How do you grip a surface that is both charged and greasy? The site in question, on a HicA family toxin from a type II toxin-antitoxin system of an Acidimicrobiaceae bacterium, sets a helix rich in lysine and arginine beside another that mixes acidic and hydrophobic residues. A binder has to cover both while replacing the water their polar groups give up.

The target sequence: MVRPVSEFPALKANKVLRMLHRIGYRSVRQSGSHVRLEAEGRKPIVFSTHAGQEVPPRHLRDMLVEKAGLSDQEIDALL

The starting antibody Fv: VH: QVQLQESGAEVMKPGASVKISCKATGYTFTKSYMEWMKQRPGGGLEYIGEILPAIGTTYYNEKFKGKATFTADTSSNTAYMQLSSLTSEDSAVYYCARDYNDDQYWGQGTTLTVSS VL: DIELTQSPATLSVTPGDSVSLSCRASQSILQLLHWYQQKSHEPPRLLIKYANELMSGIPSRFSGSGSGTDFTLSINSVETEDFGMYFCGQVFQPNITFGGGTKLEIK

Predicted starting complex, target first:
């Protein structure tokens, strides 16, 4: 059973970017405020890095659970 | 209140190995990364890597692969770093740091001196 | 690895002066830069995260700015407790790297 959306915060884009880099994602392309991230063995992620903008809980869950495939223990350490 | 207590200073001979401990209190040990840093005389800081104690996953700075090995004992809330094949270039202060939601808490540092 | 170049190496100032410390990255790191303070015989402490986010408990005389490759830590009206070493560190890559530091010392 995966963690429901209600257990995810809204987080600033810079913090989410740091989280993704920490688990092996690398910024492989940037076009304006959009960054494409790739990691071996995980699905690619594209998101906006506008300063002060927050990533909503549903999008954060999609990134960490669906794209990155993290376990609950890994998510606990990042959040 | 988060506290990280590192083991005491070490004086070692070249070629030996040493294991530095970092005992954590005041937070859930398994829910935070534990990072390790090196600071040489003169102040230069280097990141060695990190461990996630809950599942034992590690990341190592390429420069320290083969030099440093991280482990964690969740029953005693203690992280360890072993440094092997010591040389004088390993003489430094070594810090553990807990990174939780970008709030960092650093241990007091362990001074390692490698001399003949 | 991403290199961070800090300048100047040393700033000698009188309490009450305002100062700026520079950190330059070898490639864009967006805003994924932290600033640390280290006083004598103490571990580093995080002052500013993500270029401009002041950590809780840090006096408002500290501020950070910059994005991309050029970053600045500003101290408005230096107090005697502010003397020590200041490091920048990037968290753009899994392999964190630090600048060489700026020593802020009393003139």
């Amino acid at each position: 059973m995966v963690r429901p959306v209600s257990e995810f915060p809204a987080l600033k884009a810079n913090k989410v970017l740091r989280m993704l880099h920490r688990i092996g994602y690398r910024s492989v392309r940037q076009s304006g405020s959009h960054v494409r991230l790739e990691a071996e063995g995980r699905k690619p992620i594209v998101f906006s890095t506008h300063a002060g903008q927050e990533v909503p809980p549903r999008h954060l869950r999609d990134m960490l659970v669906e794209k990155a495939g993290l376990s609950d223990q890994e998510i606990d350490a990042l959040l | 209140q988060v506290q990280l207590q590192e083991s005491g200073a070490e004086v070692m001979k070249p070629g030996a190995s040493v294991k530095i401990s970092c005992k954590a209190t005041g937070y859930t040990f398994t829910k935070s990364y534990m990072e390790w840093m090196k600071q040489r005389p003169g102040g230069g800081l280097e990141y060695i890597g990190e461990i996630l104690p809950a599942i034992g996953t590690t990341y190592y700075n390429e420069k320290f692969k083969g030099k440093a090995t991280f482990t964690a004992d969740t029953s005693s809330n203690t992280a360890y770093m072993q440094l092997s094949s010591l040389t004088s270039e390993d003489s430094a202060v070594y810090y553990c740091a807990r990174d939780y939601n970008d709030d960092q808490y650093w241990g007091q540092g362990t001074t390692l001196t490698v001399s003949s | 690895d991403i290199e961070l170049t800090q300048s100047p190496a040393t700033l000698s100032v009188t309490p009450g002066d305002s100062v700026s410390l520079s950190c330059r990255a070898s490639q864009s790191i967006l805003q994924l830069l932290h600033w640390y303070q280290q006083k004598s015989h103490e571990p580093p402490r995080l002052l500013i995260k993500y270029a401009n986010e002041l950590m809780s408990g840090i006096p408002s005389r500290f501020s950070g700015s910059g994005s991309g490759t050029d970053f600045t830590l500003s101290i408005n009206s230096v107090e005697t407790e502010d003397f020590g070493m200041y490091f920048c560190g990037q968290v753009f890559q899994p392999n964190i790297t630090f600048g060489g530091g700026t020593k802020l010392e009393i003139k």

Binder residues carry HC or LC for heavy or light chain, and all others belong to the target. Numbering is sequential along each chain. Every structure and outcome here is a model's prediction, untested by experiment.

At the start, HC Glu35, HC Glu50 and HC Asp99 form salt bridges with target Arg22, while the light chain lies along the same helix. Each step makes substitutions in the template, the best design so far.

What does HC Tyr33→Phe + HC Ile55→Val do in CDR-H1 and CDR-H2?

Result: computed binding is essentially unchanged, and the template stays. Phenylalanine rests against Arg22, Ala77 and Leu78 just as tyrosine does, suggesting that the hydroxyl is dispensable. The shorter valine keeps Gln73 but no longer reaches Glu74.

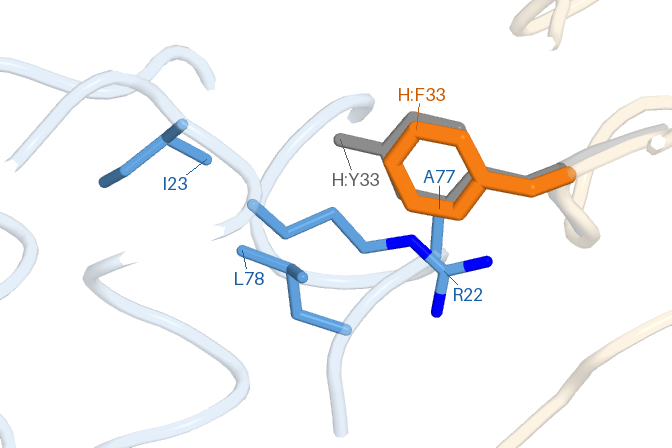
HC Tyr33→Phe, with the old side chain gray, the new one orange, and target Arg22, Ala77 and Leu78 blue. Dashes in these pictures mark polar contacts in a single prediction; the description keeps to bonds found in a majority of the models.

How does a charge reversal in CDR-H3, HC Asp102→Arg, fare?

Result: a predicted loss. The aspartate forms a salt bridge with Lys15, whereas arginine finds no lasting partner. A positive charge is probably unwelcome so near a basic helix.

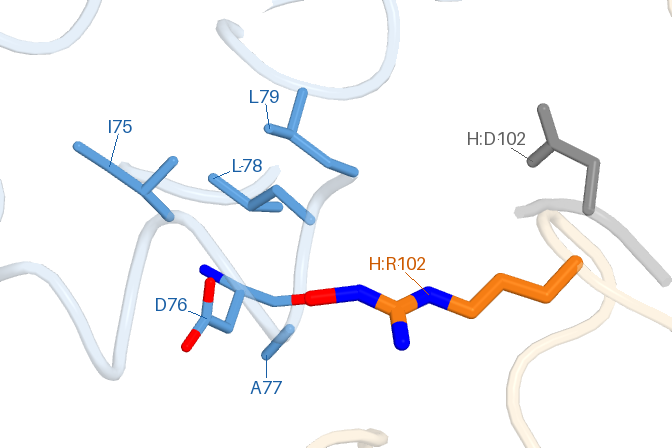
HC Asp102→Arg with target Ile75 through Leu79, the old binder laid onto the new pose.

What about HC Tyr100→His, in the same loop?

Result: computed binding goes up, and this design becomes the template. Tyrosine only grazes Leu79, while histidine nestles against Ala77 and hydrogen-bonds to its backbone. The smaller ring, with its polar nitrogens, seems better suited to the end of a helix, where backbone groups often lack partners.

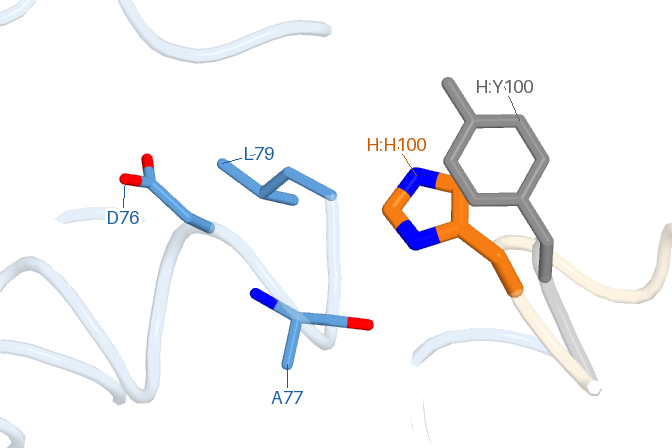
HC Tyr100→His beside target Asp76, Ala77 and Leu79.

What follows from LC Tyr50→Glu + LC Val91→Thr, in CDR-L2 and CDR-L3?

Result: a large predicted loss. The tyrosine spans Asn14, Lys15 and Arg18, but glutamate holds only Asn14. Threonine keeps valine's contact with Arg18. The whole antibody shifts, picking up Ser33, Val35 and a salt bridge from HC Glu50 to Arg18, while heavy-chain contacts with Gln73, Glu74 and Ala77 slip away. This step alone cannot apportion the loss between the substitutions.

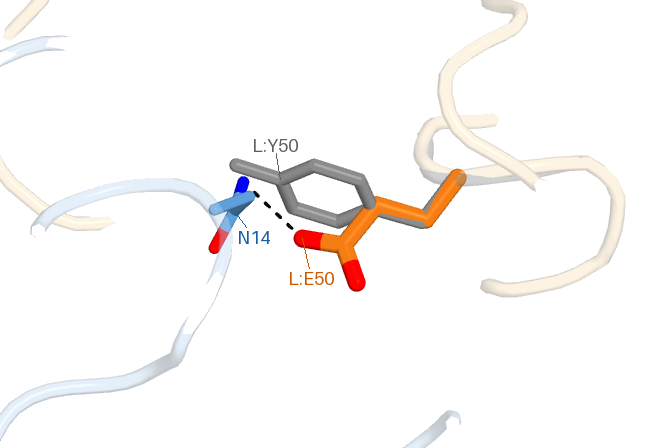
LC Tyr50→Glu with target Asn14, the old binder superimposed on the new pose.

How does CDR-L3 respond to LC Pro94→Trp?

Result: the substitution is predicted to diminish binding. Proline skims His21 and Arg26, and tryptophan, for all its size, merely skims His21 and Gly24. HC Asp99 even gains a salt bridge to Arg18, so the contacts do not explain the loss.

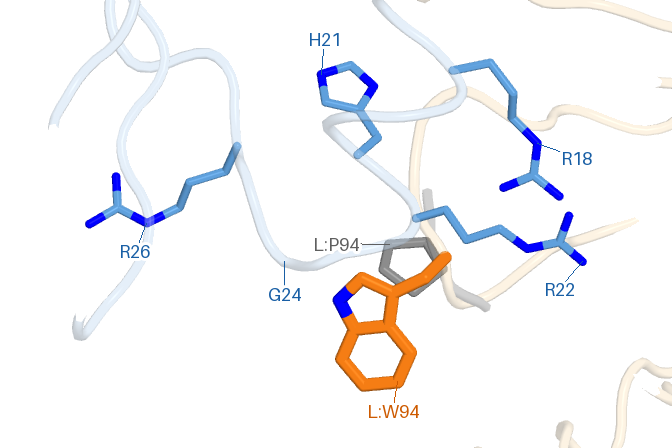
LC Pro94→Trp near target His21, Arg22, Gly24 and Arg26.

Back in CDR-H3, what does HC Asp102→Leu do?

Result: computed binding holds level, and the template keeps its aspartate. Leucine gives up the salt bridge to Lys15 and makes no stable contact, although neighboring HC Asn101 gains contacts with Lys15 and the Leu78 backbone. The bridge therefore looks expendable, and arginine's earlier trouble more likely comes from what it adds than from what it removes.

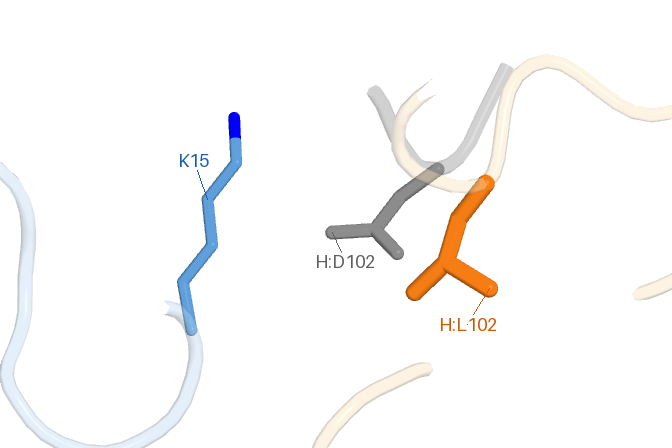
HC Asp102→Leu alongside target Lys15.

And next door, HC Asn101→Trp?

Result: this design is less likely to bind, by the model. Asparagine hydrogen-bonds to Lys15 through both side chain and backbone. Tryptophan keeps the backbone bond, adds one to the Leu79 backbone, and spreads over Pro9, Leu11, Lys15 and Leu79. Yet HC Tyr33 and HC His100 stop pressing against Ala77, and HC Ala54 leaves Gln73. The big ring apparently buys its contacts at its neighbors' expense.

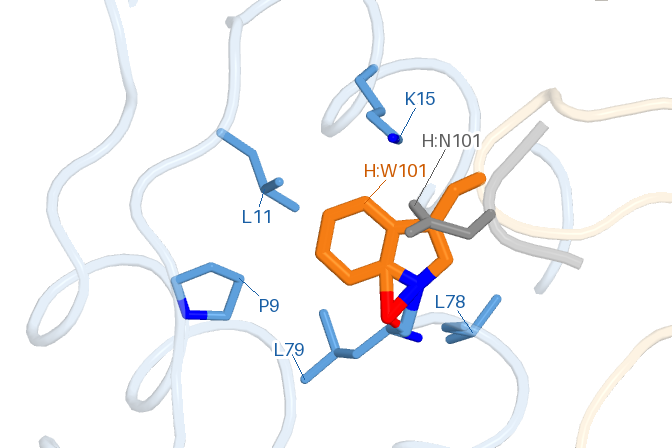
HC Asn101→Trp among target Pro9, Leu11, Lys15 and Leu79.

What happens with HC Tyr33→Arg + LC Gln31→Tyr, in the first CDR of each chain?

Result: computed binding goes down sharply. The model cannot place the antibody reliably, so there are no new contacts to read. In the template, HC Tyr33 lies against Arg22, Ala77 and Leu78, and LC Gln31 hydrogen-bonds to Asn14. Repulsion between the new arginine and Arg22 is plausible, but either substitution could contribute.

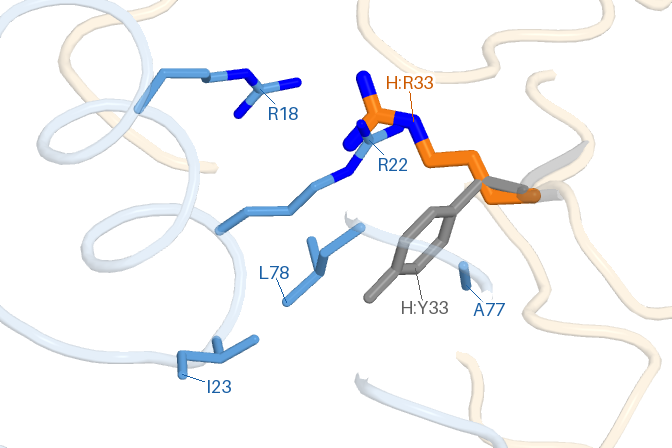
HC Tyr33→Arg laid onto the earlier pose, with target Arg18, Arg22, Ala77 and Leu78.

What does LC Tyr50→Glu do by itself?

Result: it is predicted to destabilize the complex, though less than when paired with LC Val91→Thr. Tyrosine's broad contact with Asn14, Lys15 and Arg18 dwindles to a brush with the first two, and a new salt bridge from HC Asp102 to Arg18 does not make up for it. Lysine and arginine have long hydrocarbon stems, and here a ring lying across them seems worth more than an opposite charge.

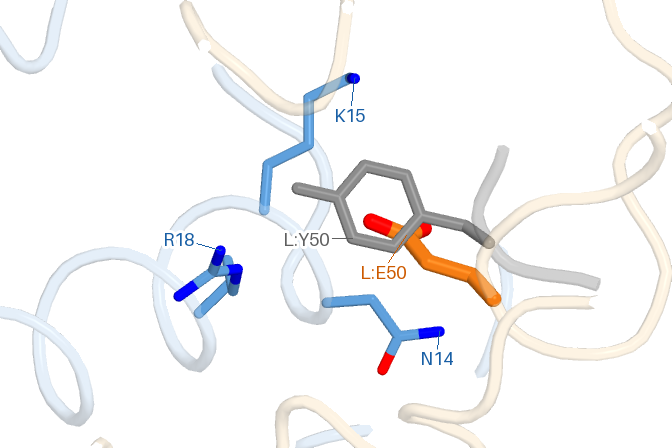
LC Tyr50→Glu facing target Asn14, Lys15 and Arg18.

Where does LC Leu32→Trp + LC Gln93→Ser, in CDR-L1 and CDR-L3, lead?

Result: to a steep predicted loss, with no trustworthy arrangement of the complex. The leucine fits against Asn14, Leu17 and Arg18, whereas the glutamine hardly meets Arg18. Tryptophan may be too bulky for leucine's place, though the pair leaves that unresolved.

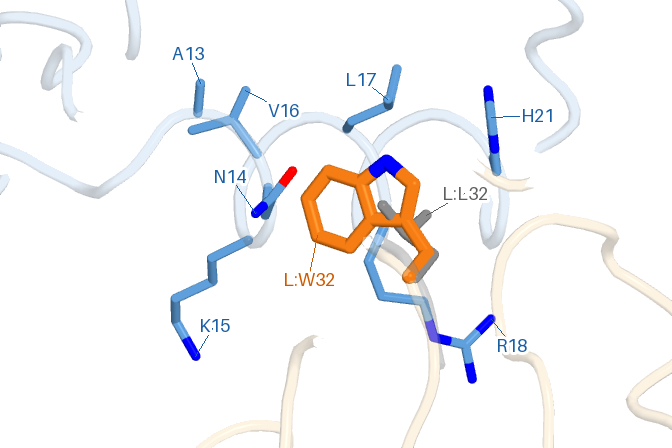
LC Leu32→Trp placed on the earlier pose, with target Asn14, Leu17, Arg18 and His21.

How does HC Tyr33→Lys fare in CDR-H1?

Result: computed binding goes down. Lysine still touches Arg22, but abandons Ala77 and Leu78 and brings its positive charge close to Arg18 and Arg22. Surrounding contacts rearrange, and HC Glu35 loses its salt bridge to Arg22. Together with the phenylalanine and arginine variants, this suggests that the position suits an uncharged aromatic ring.

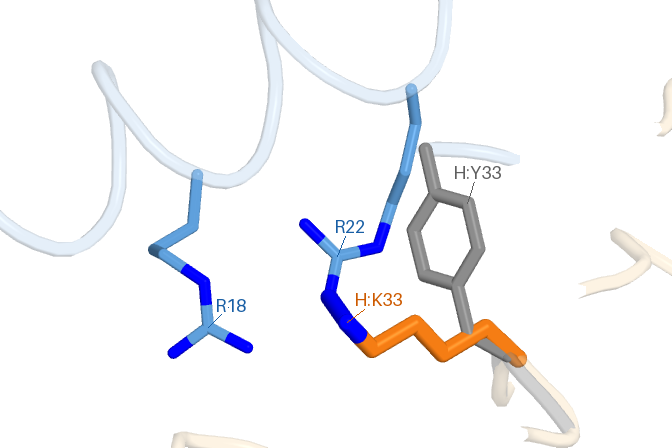
HC Tyr33→Lys with target Arg18 and Arg22, the old binder overlaid on the new pose.

What comes of LC Phe92→Tyr + LC Pro94→Gln, both in CDR-L3?

Result: the pair is predicted to boost binding, and both join the template. Tyrosine retains phenylalanine's ring contact and backbone hydrogen bond with His21, and adds a hydrogen bond to Ser27. Where proline makes only glancing contact, glutamine lies along Arg22 and hydrogen-bonds to its backbone. Both supply polar groups that find partners, so neither can claim the gain alone.

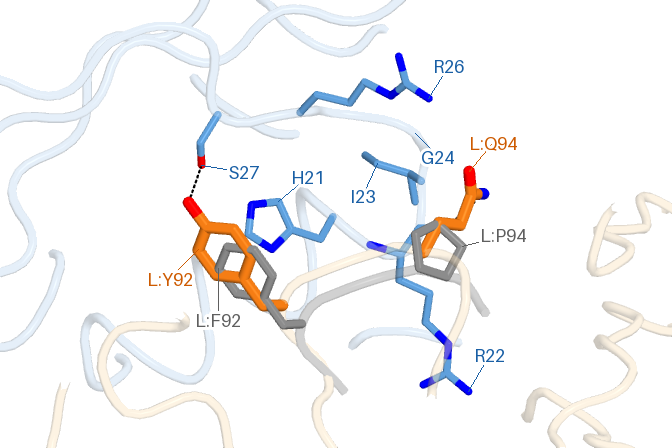
LC Phe92→Tyr + LC Pro94→Gln with target His21, Arg22 and Ser27.

What is the effect of HC Asn101→Gly + LC Leu32→Pro, in CDR-H3 and CDR-L1?

Result: a predicted loss. Glycine forfeits the hydrogen bond to Lys15, and proline trades leucine's fit against Asn14, Leu17 and Arg18 for a faint touch on Asn14. LC Lys49 also ends up near the like-charged Lys15. Any of these changes could be responsible.

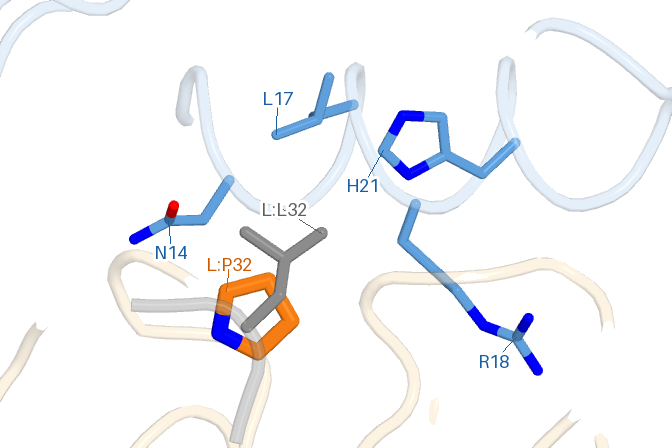
LC Leu32→Pro opposite target Asn14, Leu17, Arg18 and His21.

How about LC Glu53→Asp + LC Tyr92→Gly, in CDR-L2 and CDR-L3?

Result: the model sees little difference, and the template stands. The shorter acid loses the salt bridge to Lys12. Glycine sheds the ring contact with His21 and the bond to Ser27, but its backbone still hydrogen-bonds to His21, and that of LC Val91 now does too. This backbone grip may explain why so much side chain can go.

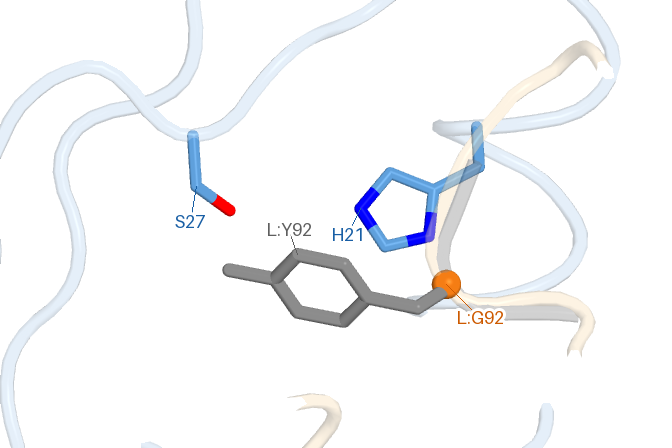
LC Tyr92→Gly next to target His21 and Ser27.

What does HC Ile55→Tyr do in CDR-H2?

Result: predicted binding stays about the same, so isoleucine remains. Tyrosine preserves the contacts with Gln73 and Glu74 and hydrogen-bonds to Ser71, while HC Lys31 gains a salt bridge to Asp76. However, HC His100 loses its bond to the Ala77 backbone, and the changes may simply cancel.

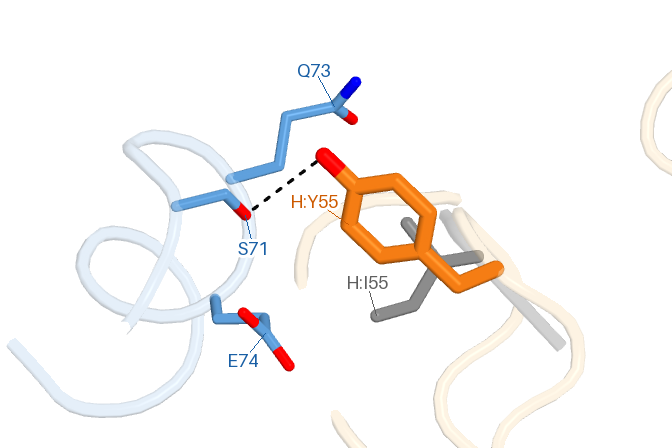
HC Ile55→Tyr with target Ser71, Gln73 and Glu74.

The best design overall carries HC Tyr100→His + LC Phe92→Tyr + LC Pro94→Gln. It shows a large predicted gain over the start, and its interface is modelled with confidence.

The final sequence: VH: QVQLQESGAEVMKPGASVKISCKATGYTFTKSYMEWMKQRPGGGLEYIGEILPAIGTTYYNEKFKGKATFTADTSSNTAYMQLSSLTSEDSAVYYCARDHNDDQYWGQGTTLTVSS VL: DIELTQSPATLSVTPGDSVSLSCRASQSILQLLHWYQQKSHEPPRLLIKYANELMSGIPSRFSGSGSGTDFTLSINSVETEDFGMYFCGQVYQQNITFGGGTKLEIK

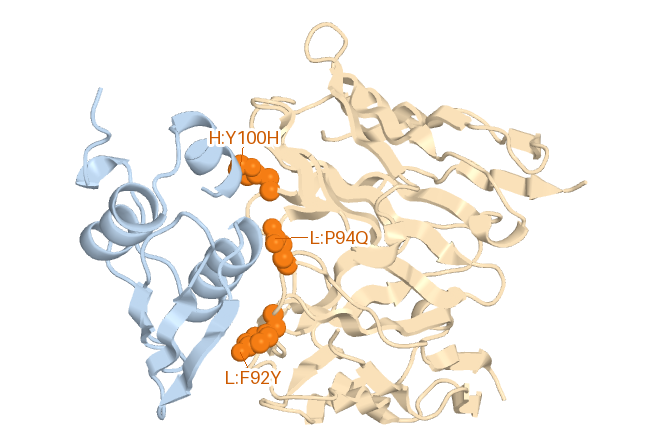
The final complex, with the target pale blue, the binder pale orange, and side chains that differ from the start as orange spheres.

So what does this target want? The predictions favor a design that surrounds Arg22 with acids, at HC 35, 50 and 99, although no step varies those. Beside them belongs an uncharged ring, tyrosine or phenylalanine, at HC 33. Along the basic helix they favor tyrosine at LC 50, a compact hydrogen-bonding asparagine at HC 101 and, judging only from paired substitutions, leucine at LC 32.

The predicted gains come with polar side chains that reach the target's backbone: histidine at HC 100, and glutamine at LC 94 in company with tyrosine at LC 92. There appears to be latitude at HC 55, LC 53 and LC 92 itself, and HC 102 accepts aspartate or leucine.

The predictions argue against positive charge at HC 33 or HC 102, glutamate in place of the ring at LC 50, and tryptophan at HC 101, LC 94 or possibly LC 32. On this surface, a new contact seems to help computed binding only when the useful ones around it survive.